# Side-chain chemistry of a minibinder against ZapA

The site on the cell division protein ZapA from Bacillus thuringiensis posed a mixed chemical problem. Its helices presented a long stretch of nonpolar side chains, bordered by strands and interspersed with charged and polar groups. A binder had to cover the oily surface while leaving those groups either a partner or access to water.

Target sequence: MSQQKGKKSRINVEIYGQQYSVVGDESTSHIRMVAAIVDDKMRELNAKNPSLDTSRLAVLTAVNVIHDYIKLKEEHEKLKESMTKKGME

Starting binder, 76 residues: NREGESDPEQEKALTLPFLVFSRILAEILILIAEKAYNKPIKRGADKGDIEFVKAVLDITKQILKEVIEEMEKVLS

Structure prediction before any mutation:
């Protein structure tokens, strides 16, 4: 069964009370899942920084998510390397 | 060599879901940073805020570019 690859759609998501239009060929469920992850992080950071306005909170969220992403990317690369090394042994 | 768990199809099955997540994440972060940049900065925001938001946008756009390039390699 083939998936509908290359089909572009526009999905509206809400993150911390703000609307964003995400365009892509990814499933609505994946887009909403990632949006929910960002929303959760933003709410966590708001609790720790209650005096920040929404715009600065959004930028702080982006910085924190980029940091988390870099860590996740490092773990993914280690997993790839482990599987390549195991296959060569 | 391409025996066992290291073959190209298995590596694609491991890597592609990560790249899909990464692309969606980068796209959402760009949207968030752009809205933050357009709203408070146009209203006379501090110069340091402007430079910081631009740096966040530049980094995130570079991440997206790299993810798209990696997806193209994996899917080609």
């Amino acid at each position: 069964m083939s998936q509908q690859k290359g089909k572009k759609s526009r999905i509206n998501v809400e993150i911390y009370g703000q609307q964003y239009s995400v365009v892509g060929d990814e499933s609505t469920s994946h887009i909403r899942m990632v949006a929910a992850i960002v929303d959760d992080k933003m709410r966590e950071l708001n609790a720790k920084n209650p005096s920040l306005d929404t715009s600065r909170l959004a930028v702080l969220t982006a910085v924190n998510v980029i940091h988390d992403y870099i860590k996740l990317k490092e773990e993914h690369e280690k997993l790839k390397e482990s599987m390549t090394k195991k296959g060569m042994e | 060599n391409r025996e066992g768990e290291s073959d190209p199809e298995q590596e694609k099955a491991l890597t592609l879901p990560f790249l899909v997540f990464s692309r969606i994440l980068a796209e959402i972060l760009i949207l968030i940073a752009e809205k933050a940049y357009n709203k408070p900065i146009k209203r006379g925001a501090d110069k340091g805020d402007i430079e910081f938001v631009k740096a966040v946008l530049d980094i995130t756009k570079q991440i997206l570019k790299e993810v798209i390039e990696e997806m193209e390699k994996v899917l080609s």

Every structure and outcome here reflects how a prediction model saw the interface, and none was measured in an experiment. Each step applied several binder mutations to the parent, meaning the best design up to that point, and was judged against it.

## Step 1: L14Y/V20I/F21W

The predicted effect of L14Y/V20I/F21W was strongly negative. On the binder's first helix, L14 had rested against target H76, L79, K80 and M83, whereas tyrosine kept only M83. Binder I20 merely grazed target E26, and W21 exchanged target V34 for Y69. The larger rings may have fitted poorly against ZapA's helices, although no single mutation could be blamed. The parent was kept.

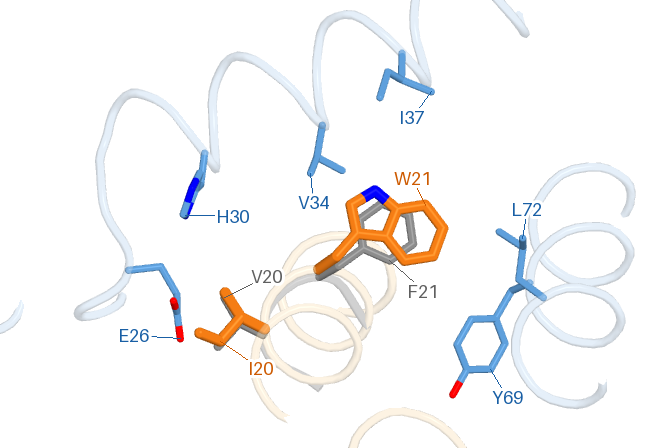
F21W and V20I near target E26, V34, Y69 and L72, with old side chains gray, new ones orange and target residues blue. Only one of the repeated predictions is pictured each time, with dashes for its possible hydrogen bonds; the text follows the consensus of the predictions, so the two can differ.

## Step 2: E5L/V20R/L31K/K35R

E5L/V20R/L31K/K35R had a slightly negative predicted effect and was dropped. Binder R20 and R35 added hydrogen bonds to target Q3 and Q18, respectively, while the new leucine made no stable contact. Binder K31 bonded to the backbone of target S21 but left V22. Placing a charge beside that nonpolar strand surface may have offset the new bonds.

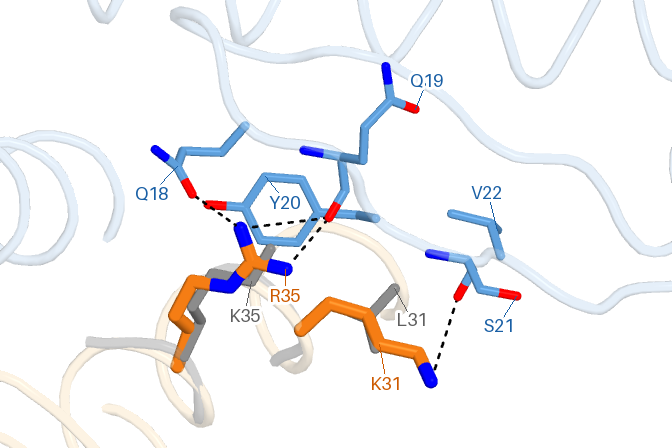
K35R and L31K beside the target strand from Q18 to V22.

## Step 3: I24T/A33L/D46P

For I24T/A33L/D46P, the predicted effect was positive. Binder T24 gave up target E26, retained H30, I31 and V34, and added a hydrogen bond to H30. Threonine's hydroxyl and methyl groups plausibly suited this partly polar patch. Binder L33 reached target V59 and A62, where alanine had made no lasting contact, while P46 sat in a loop without a target partner. The credit could not be divided, and all three mutations entered the parent.

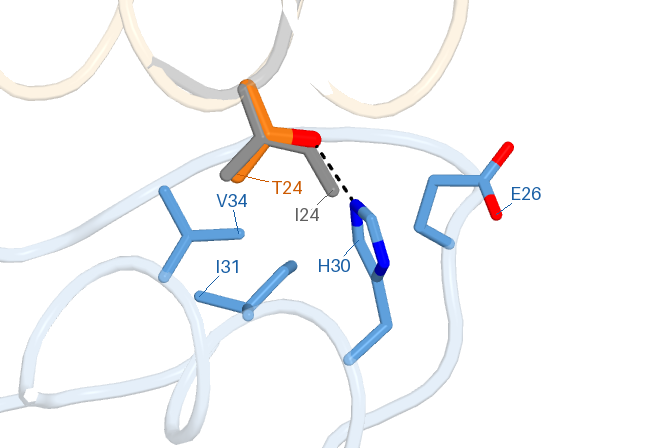
I24T among target E26, H30, I31 and V34.

## Step 4: R2H/F52L/I63Y

R2H/F52L/I63Y was set aside, its predicted effect negative. On the binder's second helix, F52 had spanned target V59 and V63, but leucine reached only V59. Binder Y63 lay against target I66 and I70 instead of Y69, and binder position 2 stayed unengaged. Thinner nonpolar coverage by the second helix was one possible cause.

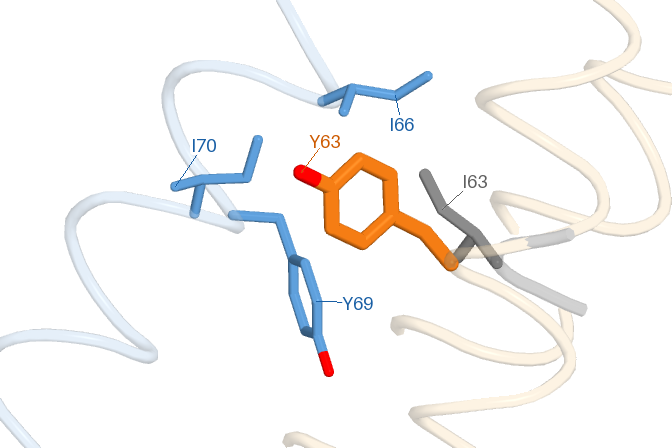
I63Y with target I66, Y69 and I70.

## Step 5: N1T/L29V/L31V

The predicted effect of N1T/L29V/L31V was neutral, leaving the parent in place. Binder V29 held target A62 and V65 and added I66, while binder V31 kept target Y20 but lost V22. The terminal threonine found no partner. Both helical positions appeared to tolerate a smaller nonpolar side chain.

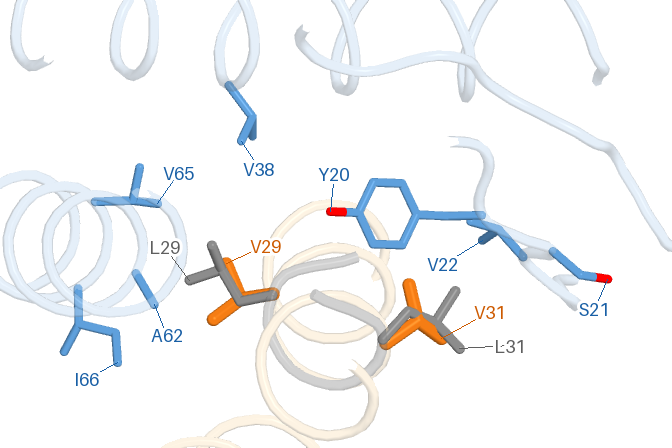
L29V and L31V near target Y20, V22, A62, V65 and I66.

## Step 6: I32L/T60F/I63M

With I32L/T60F/I63M, the predicted effect was negative. Binder L32 traded target I15 for T61, F60 settled against target A62 and I66, and M63 touched target I66 and Y69. Nearby, binder L31 lost target Y20. With so much packing retained or added, the contacts did not clearly explain the decline. The parent stood.

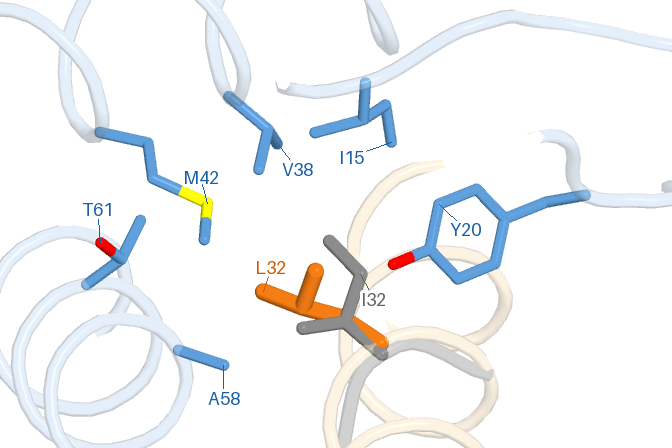
I32L amid target I15, Y20, A58 and T61.

## Step 7: N1D/E11I/L25A/K35R

A slightly negative predicted effect followed N1D/E11I/L25A/K35R, and the set was discarded. Binder L25 had bridged target V34, V65 and Y69, whereas alanine only brushed V34. The resulting gap probably outweighed the gains: binder I11 met target K80 and M83, R35 bonded to target Q18, and D1 made a backbone hydrogen bond to target K86.

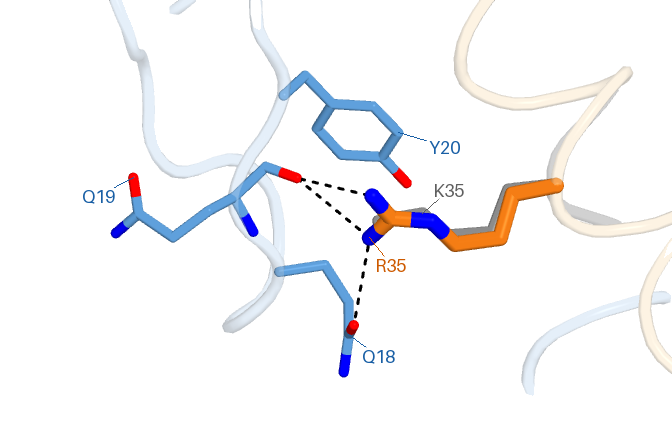
K35R alongside target Q18, Q19 and Y20.

## Step 8: R2N/E3N/L14M/K35R

R2N/E3N/L14M/K35R was neutral in predicted effect. Flexible, nonpolar methionine preserved the contacts of binder L14 and added target K80. Binder R35 again reached target Q18, and of the two asparagines only N2 touched the target, at K86. These additions made no evident difference, and none was carried forward.

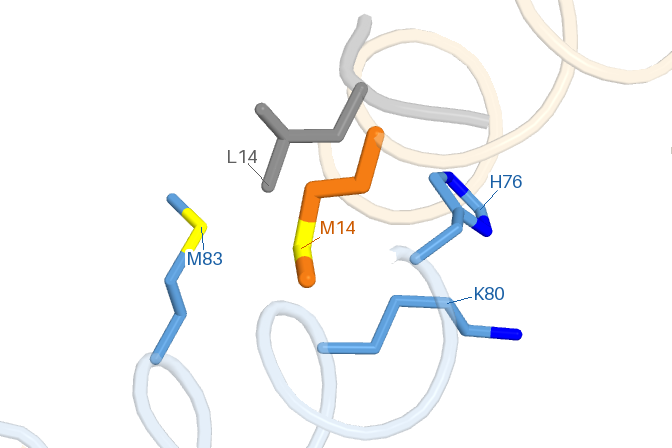
L14M next to target H76, K80 and M83.

## Step 9: L14I/V20R/L31A/K35R

The predicted effect of L14I/V20R/L31A/K35R was negligible, so the parent remained. Binder I14 lay against target H76, L79 and M83, without leucine's backbone hydrogen bond to H76. Binder R20 formed a salt bridge with target E26, and R35 bonded to target Q18. Even alanine at binder position 31 still touched target Y20, suggesting that little bulk was needed there.

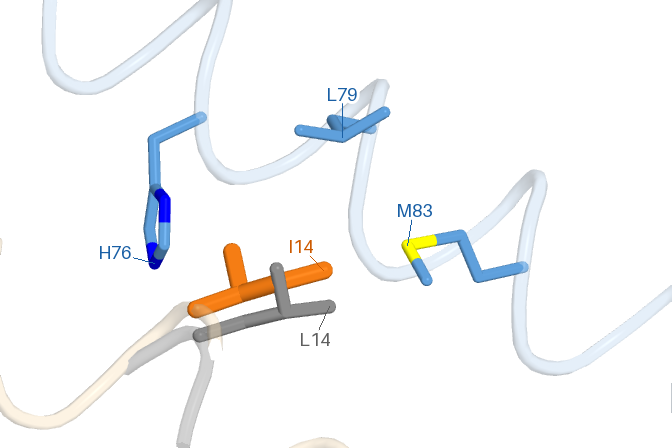
L14I facing target H76, L79 and M83.

## Step 10: Q10L/I32T/R43Y

Q10L/I32T/R43Y gave a neutral predicted effect and was not adopted. Binder T32 kept target Y20 but lost I15 and A58. Binder position 10 moved from target M83 to T84, and Y43, like the arginine, only skimmed target D53. New polar contacts, including a salt bridge from binder E5 to target K86, may have compensated for the lost packing.

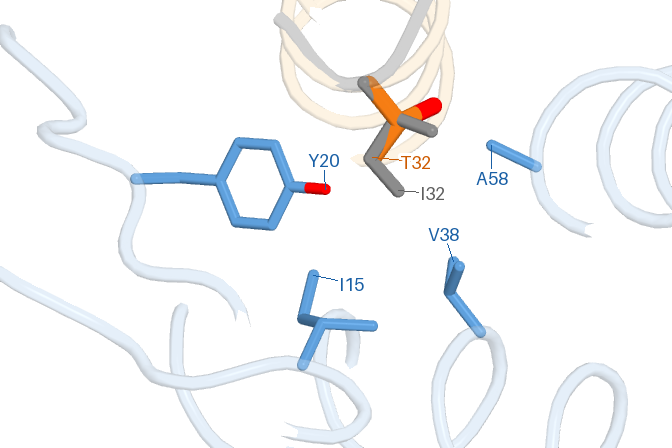
I32T with target I15, Y20, V38 and A58.

## Step 11: R2N/L31N/V67I

For R2N/L31N/V67I, the predicted effect was slightly negative, and the parent was retained. Binder positions 2 and 67 had little or no target contact before or after. Binder N31 lost target V22, but so had valine and alanine in neutral steps. Since lysine had also accompanied a slight decline, polarity at position 31 seemed a likelier cause than size.

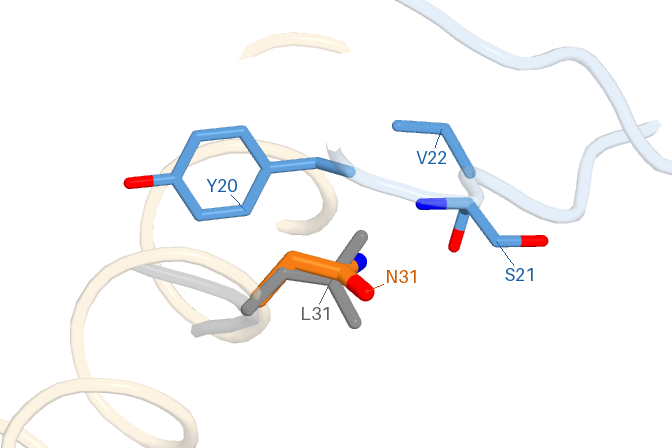
L31N beside target Y20, S21 and V22.

## Step 12: R2M/K39D/I68E

R2M/K39D/I68E had essentially no predicted effect, and the parent stayed. Binder positions 2 and 68 lacked steady partners, and position 39 only grazed target S55 with either charge. Binder K35 lost its hydrogen bond to the backbone of target Q19 without an apparent net cost.

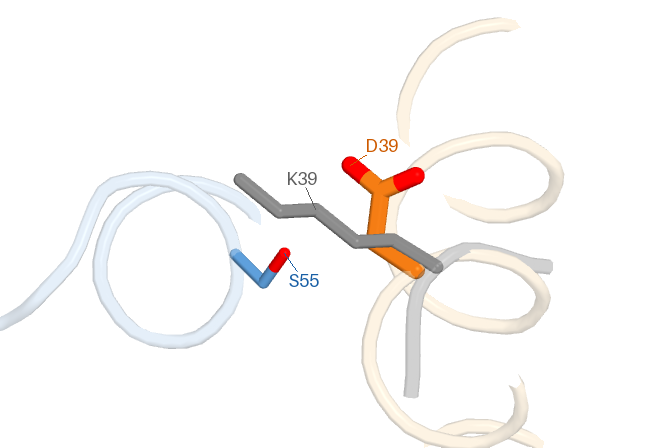
K39D near target S55.

## Step 13: E11I/L14I/K35R/V53T

The predicted effect of E11I/L14I/K35R/V53T was positive, making this variant the parent. Binder E11 had scarcely reached target K80, whereas isoleucine lay against K80 and M83, and binder I14 covered target H76, L79 and M83. About a helical turn apart, the isoleucines plausibly formed one nonpolar patch. Binder R35 added its bond to target Q18, and T53 kept valine's contact with target V59. The first three mutations had each appeared in sets that brought no gain, so their context probably mattered.

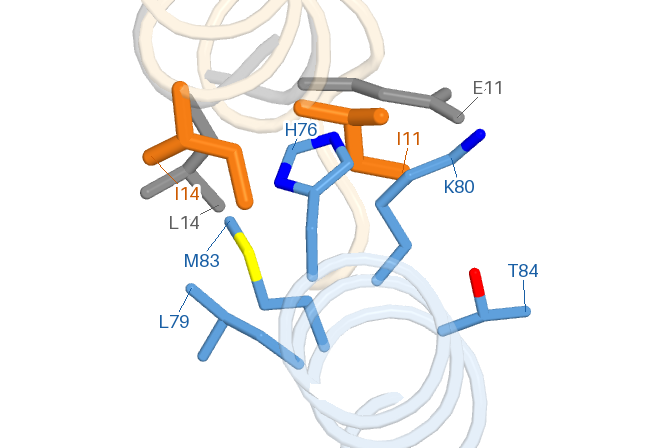
L14I and E11I along target H76, L79, K80, M83 and T84.

## Step 14: D7I/I32L/P40L

D7I/I32L/P40L produced a positive predicted effect and was carried forward. Binder I7 reached target G87, where aspartate had been unengaged. Binder L32 kept target Y20 and A58 while exchanging I15 for M42 and T61. Binder L40 added target R56 to proline's contact with S55, and nearby binder R43 gained a salt bridge to target D53, though close to the like-charged R56. Broader nonpolar coverage may have helped, but I32L had also been part of negative step 6 and could not be credited alone.

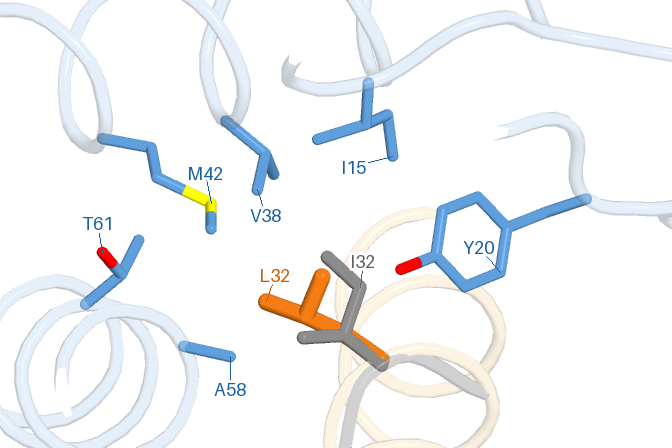
I32L surrounded by target I15, Y20, M42, A58 and T61.

## Step 15: I14T/I28L/R43W

With I14T/I28L/R43W, the predicted effect was neutral and the parent unchanged. Binder T14 retained only target L79, L28 swapped target V38 for I15, and W43 lost arginine's bonds to target D53 and S55. Relief of repulsion from target R56 may have balanced some of these losses.

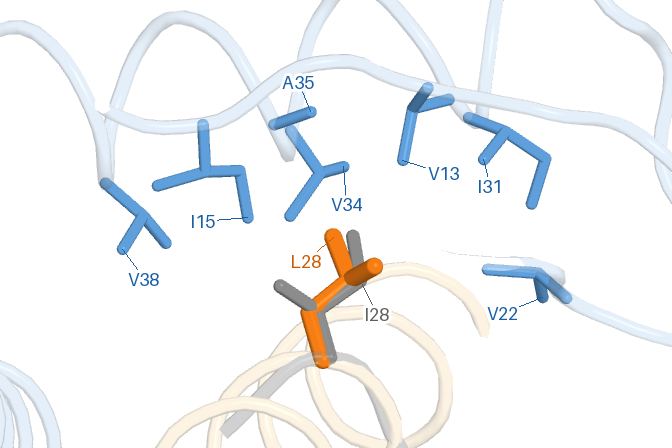
I28L among target I15, V34, A35 and V38.

## Step 16: S22L/K39R/D49L

S22L/K39R/D49L was slightly negative in predicted effect and was not kept. Binder L49 still touched target R56 but could not form aspartate's salt bridge. Binder L22 stayed on target Y69, while binder F18 and L25 lost that ring, perhaps through crowding. Either loss could have outweighed the new hydrogen bond from binder R39 to target Q18.

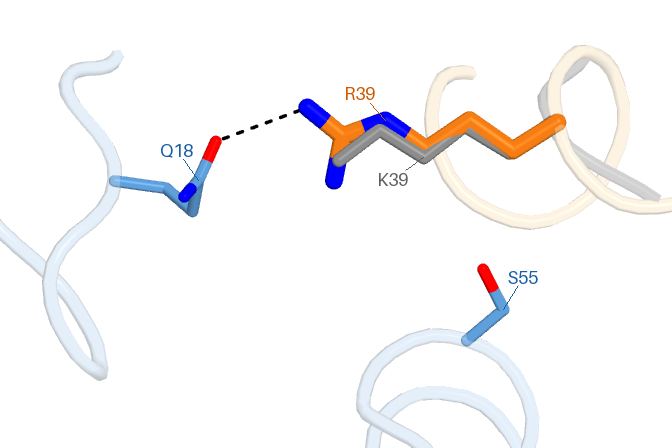
K39R with target Q18 and S55.

## The resulting design

The best design came from step 14 and ranked far above the start in the predictions, with a confidently modelled interface. It combined I24T/A33L/D46P, E11I/L14I/K35R/V53T and D7I/I32L/P40L.

Final binder: NREGESIPEQIKAITLPFLVFSRTLAEILILLLERAYNKLIKRGAPKGDIEFTKAVLDITKQILKEVIEEMEKVLS

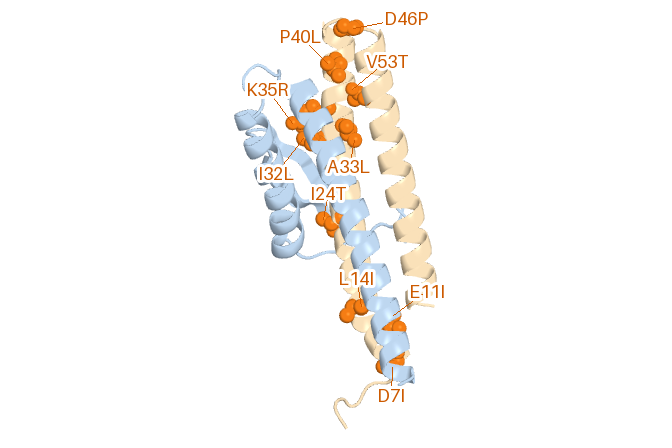
The whole final complex, with ZapA pale blue, the binder pale orange and side chains that differ from the start as orange spheres.

## What ZapA wanted from a binder

The predictions favored a long nonpolar face on the binder's first helix. Aliphatic side chains at 25, 28, 29, 32 and 33 covered the surface around target V34, V38, A62 and V65. Binder F18 and F21 lay around target L72, and isoleucines at 7, 11 and 14 extended the face toward ZapA's C terminus. On the second helix, nonpolar F52, V56 and I63 covered target V59, V63, I66 and Y69.

At the polar margins, the favored design paired binder T24 with target H30, R35 with target Q18 and Q19, R23 with target D25 and E26, and D49 with target R56. Extra hydrogen bonds did not reliably improve predicted binding.

Because mutations always came in groups, the cautions remained inferences. The predictions disfavored sets with larger aromatics at binder positions 14 and 21, smaller side chains at 25 or 52, a polar residue at 31, tyrosine or methionine at 63, or leucines at 22 and 49. They favored extending nonpolar coverage while preserving the central packing and the complementary charges beside it.